Scientist: A tryptophan sits on one of the β-strands that make up this site on CyaY, an iron donor protein from Myxococcota. What does an 80-residue minibinder need to fit such a surface?

The target sequence is: MSEEKLAEAVFERLAAQELHELLEALVDCGEEVDPDLQSGVLTLEFEDGSQYVLNSHRAARQIWMAAEQTAWHFDYQRSTTRWIAVQTGVELRAELSAAMSRKLGATVKLAVTV

The starting binder is: PPPSEEELEEKMEIMMKLMQKFMKRFKKELKNNPDPNPPELERKFMSELRIKMKMLFADFKDDLDEDAFEKLFEFVLEDQ

Colleague: The structures and binding effects here are all computed, and none is measured. The binder lays two helices across the site. Helix 1 runs over the target's Gln38, Val41, Thr43 and Glu45, while helix 2 covers Val53, Asn55, His57 and that tryptophan, Trp64. Each mutant is made from the best design so far, the reference, and compared with it.

Scientist: Take the binder's lysine 17 to arginine. Is binding up, down or flat?

Colleague: Flat, by prediction. Lys17 on helix 1 hydrogen-bonds to the target's Gln38, and arginine does the same. Both are long, positive hydrogen-bond donors, so they seem interchangeable here. Lysine stays.

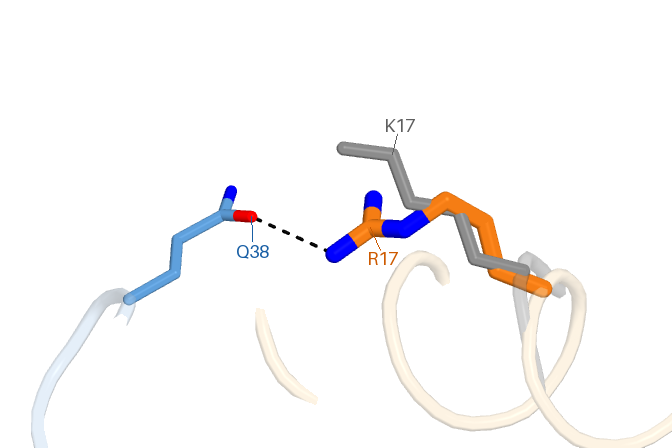
Lysine 17 to arginine beside the target's Gln38, with the old side chain gray, the new one orange and target residues blue. The close-ups each come from a single predicted structure, whose polar contacts are dashed; a bond that most other predictions lack is treated as absent in the text.

Scientist: With lysine 11 to aspartate, glutamate 13 to aspartate and leucine 56 to arginine, does the mutant bind less or more avidly?

Colleague: Far less avidly, the prediction says, and it is dropped. In the reference, Lys11 and Leu56 both rest against the target's Val41, and Lys11 hydrogen-bonds to Asn55, while Glu13 only grazes Gln38. The mutant cannot be placed reliably, so its contacts are unknown. A short acid and a bulky positive group may be poor neighbours for a nonpolar valine, but no single mutation can be blamed.

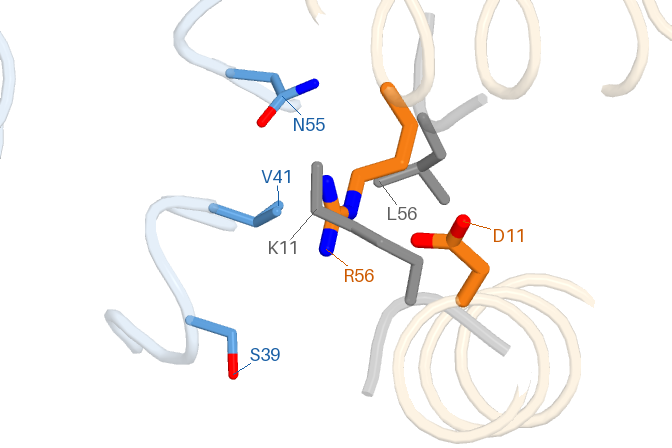
Leucine 56 to arginine and lysine 11 to aspartate, laid onto the reference pose near the target's Ser39, Val41 and Asn55.

Scientist: Frankly, is isoleucine 14 to valine bad news for binding?

Colleague: No, the predicted news is neutral. The smaller side chain on helix 1 still meets the target's Gln38 and Val41. The binder's Glu10 lets go of Ser39, and Lys17 loses its hydrogen bond to Gln38, which suggests those contacts contribute little. The reference is unchanged.

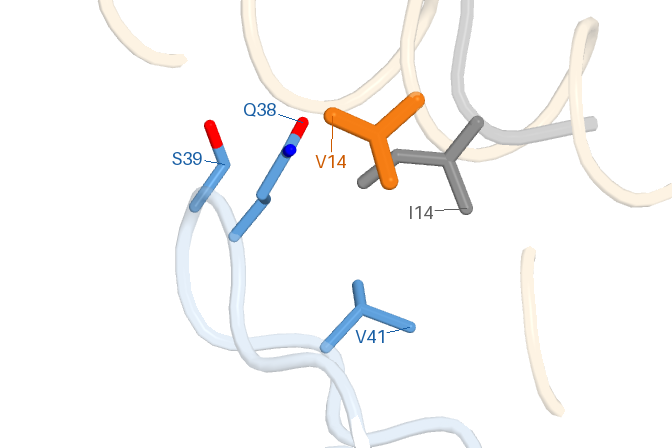
Isoleucine 14 to valine, with the target's Gln38, Ser39 and Val41.

Scientist: Does glutamate 10 to leucine improve the fit at the interface?

Colleague: No, modelled binding is about the same. Leucine still lies against the target's Ser39 but cannot make glutamate's hydrogen bond. Elsewhere, the binder's Lys52 gains a hydrogen bond to the backbone of Ala67, and Lys17 loses its bond to Gln38. These changes may be minor or may cancel. Glu10 stays.

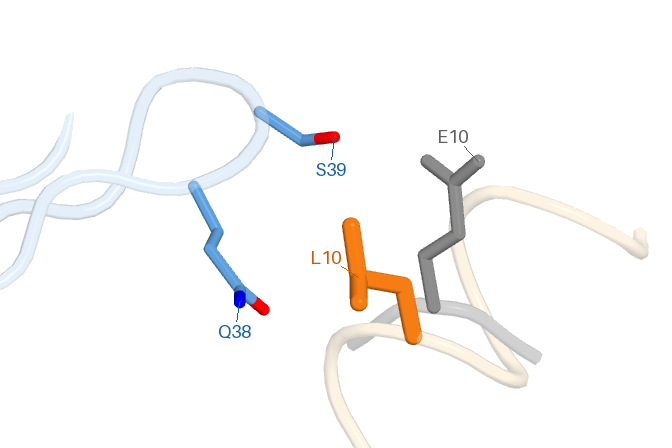
Glutamate 10 to leucine near the target's Gln38 and Ser39.

Scientist: Methionine 55 to valine: keep or toss?

Colleague: Keep; predicted binding improves greatly, and this becomes the reference. Met55 on helix 2 sits in the middle of the site, against the target's Val53, Leu54, Asn55, Trp64, Met65 and Ala66. Valine retains the packing with Val53, Trp64, Met65 and Ala66, plus the backbone hydrogen bond to Asn55. The binder also gains backbone hydrogen bonds from Leu18 to Gln51 and from Lys44 to Gln69, and its Ile51 reaches Ala66. Some contacts go, including the binder's Glu48 against Glu68. A compact side chain probably lets the helices settle better onto the strands.

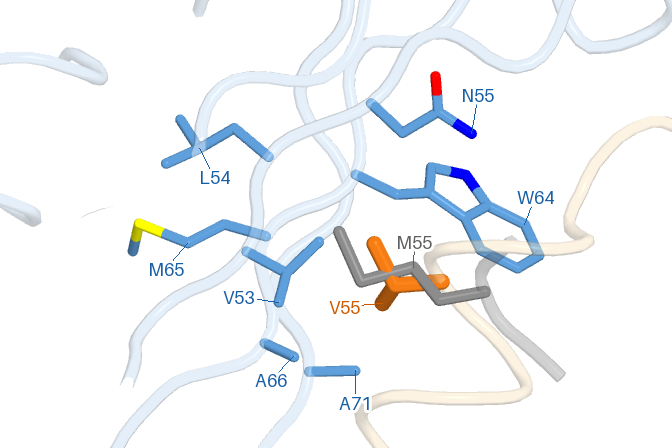
Methionine 55 to valine among the target's Val53, Asn55, Trp64, Met65 and Ala66.

Scientist: What is the expected outcome of serine 47 to isoleucine?

Colleague: Likely comparable to the reference. Ser47 on helix 2 now only brushes the target's Gln69, whereas isoleucine packs against it. Covering a polar loop residue with hydrocarbon may offer little reward, and the mutation is not kept.

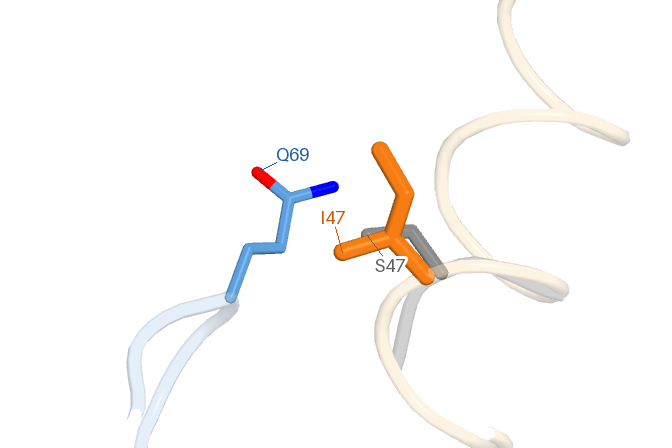
Serine 47 to isoleucine beside the target's Gln69.

Scientist: Up, down or flat after isoleucine 51 to leucine, lysine 54 to glutamate and leucine 56 to valine?

Colleague: Predicted binding is up, and all three helix 2 mutations enter the reference. Leu51 keeps the target's Gln69, Thr70 and Ala71 but leaves Ala66. Position 54 hardly reaches Trp64 with either charge. Val56 gives up packing against Val41 while keeping the backbone hydrogen bond to Asn55. Meanwhile, the binder's Lys11 bonds to the backbone of Ser39, Glu48 returns to Glu68, and Val55 reaches Leu54. Reshaping the nonpolar face may seat the binder better, but the credit belongs to the set.

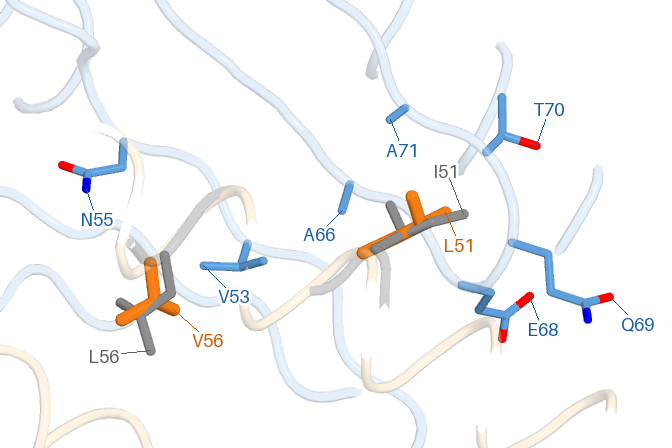
Isoleucine 51 to leucine and leucine 56 to valine, with the target's Val53, Asn55, Ala66, Gln69, Thr70 and Ala71.

Scientist: Does phenylalanine 75 to glutamine make it bind less or more avidly?

Colleague: About equally, as computed. Neither residue makes lasting contact with the target from this spot on helix 3, which probably explains why so large a chemical change goes unnoticed. Phe75 stays.

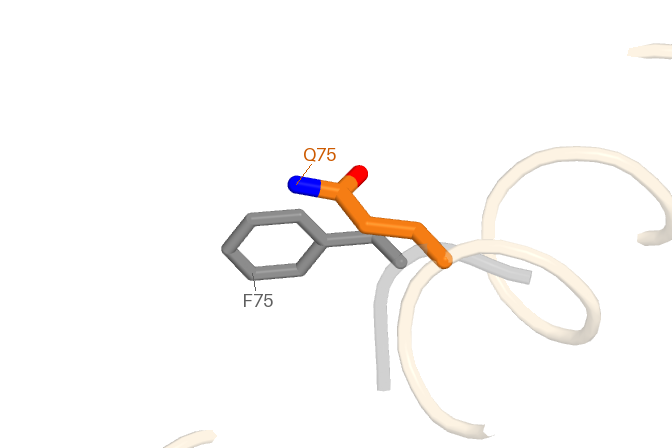
Phenylalanine 75 to glutamine, with no target residue close enough to draw.

Scientist: Is proline 1 to asparagine bad news?

Colleague: No, it is predicted to be neutral. Proline at the binder's tip skims the target's Glu8, and asparagine skims Glu8 and Arg58. Neither engages closely, and the reference stands.

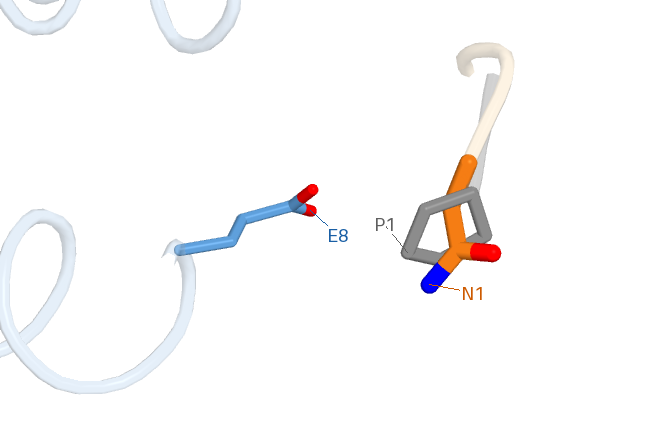
Proline 1 to asparagine near the target's Glu8.

Scientist: Does isoleucine 14 to valine improve the fit in the present reference?

Colleague: No, expected binding is again unchanged. Valine preserves the packing with the target's Gln38 and Val41, while the binder's Glu10 slips off Ser39. Either branched side chain seems sufficient, and Ile14 remains.

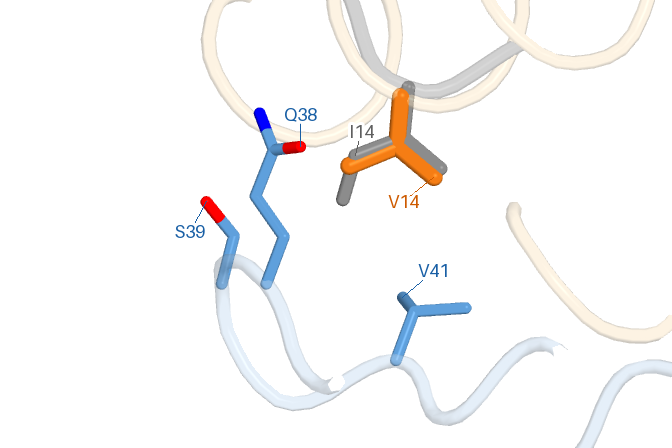
Isoleucine 14 to valine beside the target's Gln38, Ser39 and Val41.

Scientist: Keep or toss leucine 18 to tyrosine, valine 55 to isoleucine and aspartate 59 to alanine?

Colleague: Toss; predicted binding is far worse. In the reference, Leu18 lies on the target's Thr43 and Gln51, Val55 fills the centre, and Asp59 forms a salt bridge with Arg58. No trustworthy arrangement emerges for the mutant. Alanine cannot make that bridge, and the two larger side chains could crowd the interface, but their effects cannot be separated.

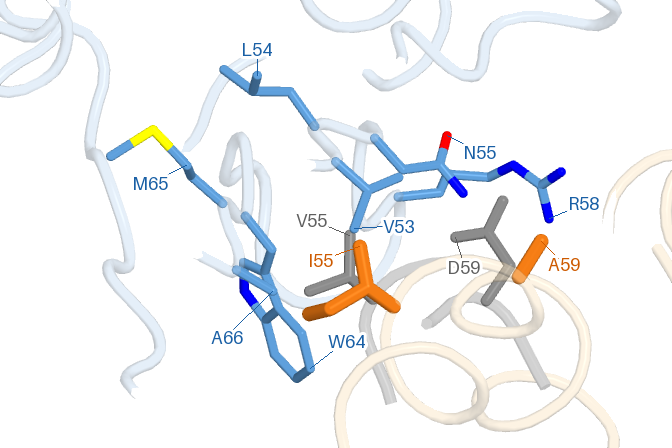
Valine 55 to isoleucine and aspartate 59 to alanine, with the target's Val53, Asn55, Arg58 and Trp64.

Scientist: What should I expect from proline 1 to lysine, valine 55 to leucine and aspartate 59 to glutamate?

Colleague: Binding is expected to be impaired, so the reference holds. Lys1, like proline, scarcely meets the target's Glu8. Glu59 preserves the salt bridge and hydrogen bond with Arg58 and adds packing against His57. Leu55 keeps most of valine's partners but no longer packs against Leu54 or Asn55. The binder's Ala58 also leaves His57, and Lys44 stops packing against Gln69. Longer side chains may prop helix 2 away from the surface, though none is tested alone here.

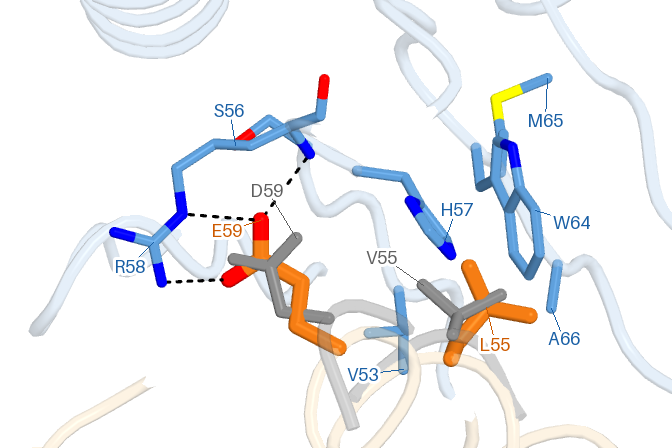
Valine 55 to leucine and aspartate 59 to glutamate, with the target's Val53, His57, Arg58 and Trp64.

Scientist: Now glutamate 7 to aspartate, glutamate 48 to histidine and leucine 51 to isoleucine. Up, down or flat?

Colleague: Down, in the prediction, and none is kept. Glu7 on helix 1 forms a salt bridge with the target's Arg58, which the shorter aspartate hardly reaches. Position 48 shifts from the target's Glu68 to Gln69, and Ile51 adds Ala66 to leucine's partners. The lost bridge is a plausible cause, but the other mutations may contribute.

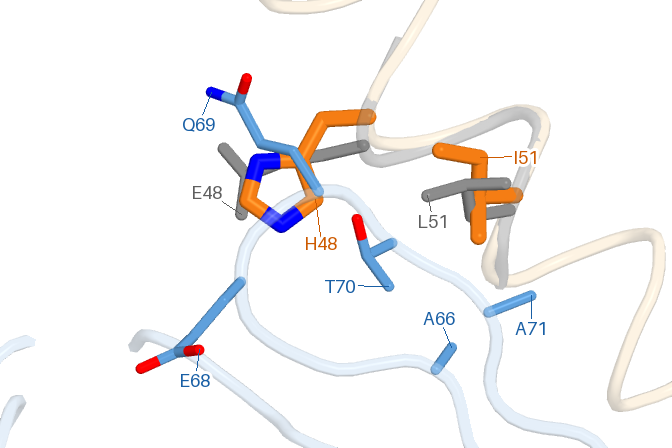
Leucine 51 to isoleucine and glutamate 48 to histidine near the target's Ala66, Glu68, Gln69, Thr70 and Ala71.

Scientist: With glutamate 13 to lysine, leucine 51 to isoleucine and lysine 52 to tyrosine, is binding less or more avid?

Colleague: Less avid, as modelled, so the reference stays. Position 13 loses its faint touch on the target's Gln38, and Ile51 again picks up Ala66. The binder's Tyr52 keeps lysine's packing against Gln51 and Val53, adding Ala66 and a hydrogen bond to the Gln51 backbone. Against that, the binder's Glu48 leaves Glu68 and Val55 stops packing against Asn55. These mixed changes do not clearly explain the decline.

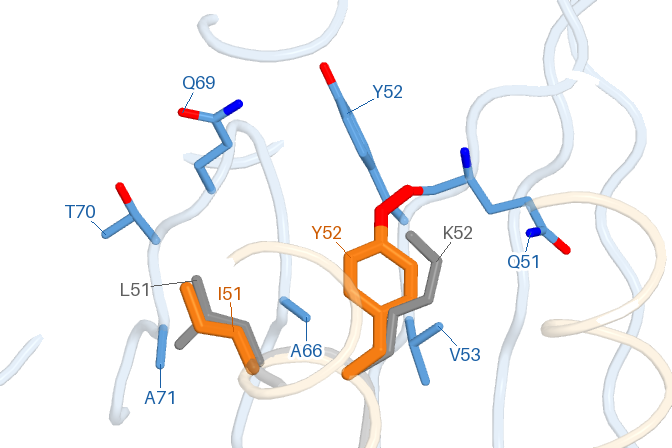
Leucine 51 to isoleucine and lysine 52 to tyrosine, with the target's Gln51, Val53, Ala66 and Gln69.

Scientist: Is serine 47 to isoleucine bad news on this reference?

Colleague: No, the prediction is neutral again. Isoleucine turns a glancing contact with the target's Gln69 into proper packing, with nothing else changing. An added contact need not strengthen predicted binding, and serine stays.

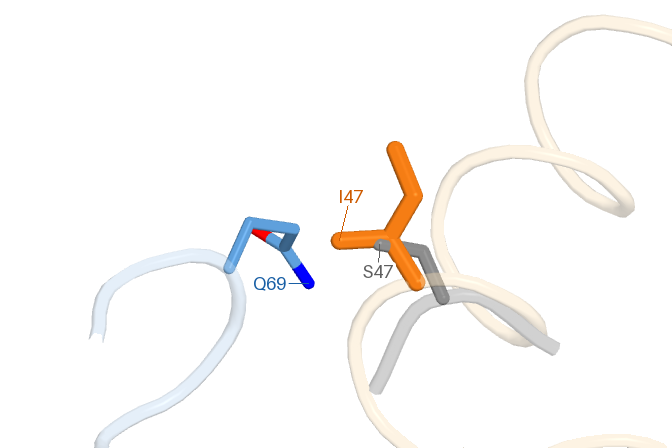
Serine 47 to isoleucine next to the target's Gln69.

Scientist: Does aspartate 79 to glutamate improve complementarity?

Colleague: No, computed binding is essentially unchanged. The charge is conserved, and neither side chain engages the target steadily from helix 3. Asp79 remains.

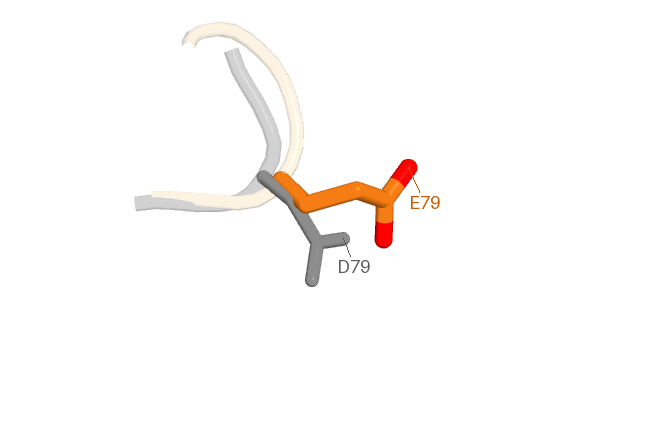
Aspartate 79 to glutamate, with no target residue near enough to show.

Scientist: Alanine 58 to glycine: keep or toss?

Colleague: Toss; predicted binding falls sharply. Ala58 on helix 2 nestles against the target's His57 and Trp64. Glycine loses Trp64 and only skirts Asn55, Ser56 and His57. The binder's Glu7 loses its salt bridge to Arg58 and Val55 leaves Met65, and new contacts such as Lys61 against His57 do not compensate. Alanine's methyl group probably fills a small space beside the aromatic rings, and flexible glycine may also weaken the helix.

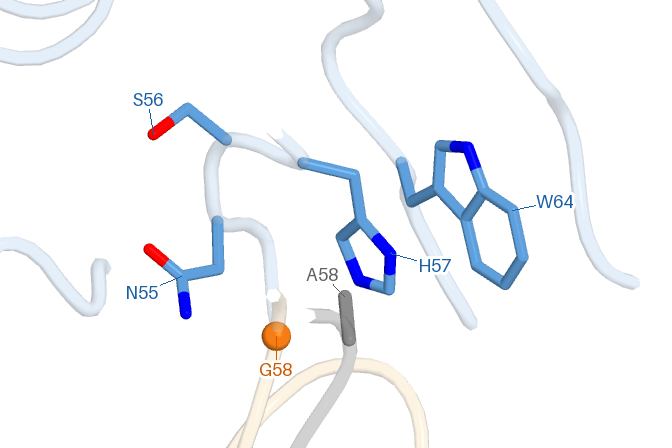
Alanine 58 to glycine, with the target's Asn55, Ser56, His57 and Trp64.

Scientist: What is the expected outcome of lysine 21 to leucine, glutamate 48 to glutamine and aspartate 62 to serine?

Colleague: Binding is predicted to be severely impaired, and the mutant is dropped. Leu21 on helix 1 touches the target's Glu45 and Gln51 but cannot replace lysine's salt bridge with Glu45. Position 48 moves from Glu68 to Gln69. Ser62 loses aspartate's hydrogen bond to the target's His57 and merely grazes Ala59. Losing polar anchors on both helices could explain this, though their shares are unknown.

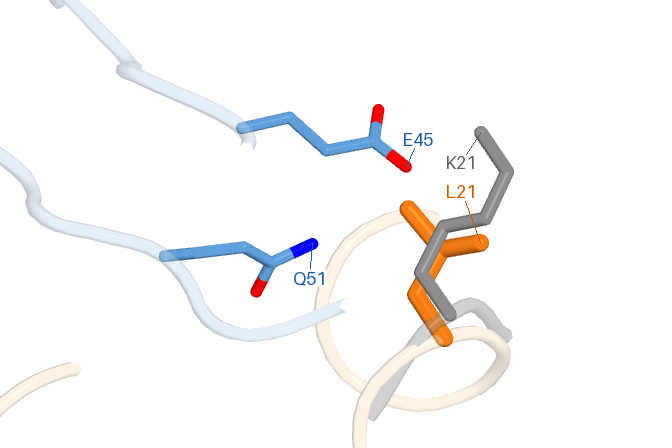
Lysine 21 to leucine beside the target's Glu45 and Gln51.

Scientist: Which design comes out best overall?

Colleague: The one carrying methionine 55 to valine, isoleucine 51 to leucine, lysine 54 to glutamate and leucine 56 to valine. It is predicted to bind far better than the start, with a confidently modelled interface.

Its sequence is: PPPSEEELEEKMEIMMKLMQKFMKRFKKELKNNPDPNPPELERKFMSELRLKMEVVFADFKDDLDEDAFEKLFEFVLEDQ

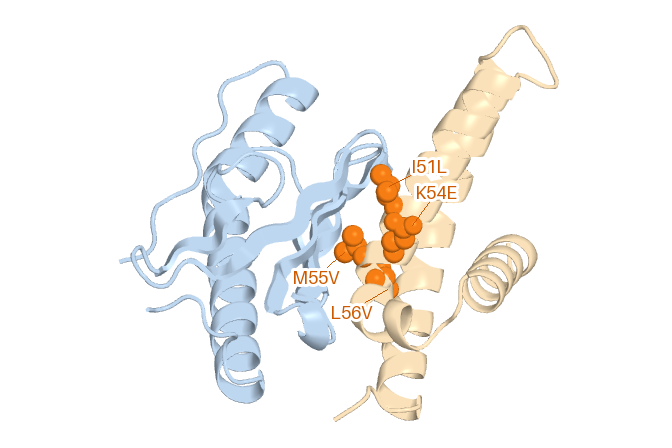
The whole final complex, with the target pale blue, the binder pale orange and side chains that differ from the start as orange spheres.

Scientist: So what does this target want from a binder?

Colleague: The predictions favor compact nonpolar side chains on helix 2 facing the target's Trp64. Val55 and Ala58 have the clearest support, each from a single mutation. Leu51 and Val56 are favored as part of a group, while on helix 1 Leu18 and either isoleucine or valine at 14 cover the neighbouring surface.

Around that core, they favor polar partners: the binder's Glu7 and Asp59 for the target's Arg58, Lys21 for Glu45, and Asp62 for His57, although that evidence comes from combined mutations. The substitutions made singly at binder positions 1, 10, 17, 47, 75 and 79 matter little. The predictions argue against methionine at 55 and glycine at 58 and, more tentatively, against other side chains larger than valine at 55, new charges beside the target's Val41, and removing the surrounding salt bridges.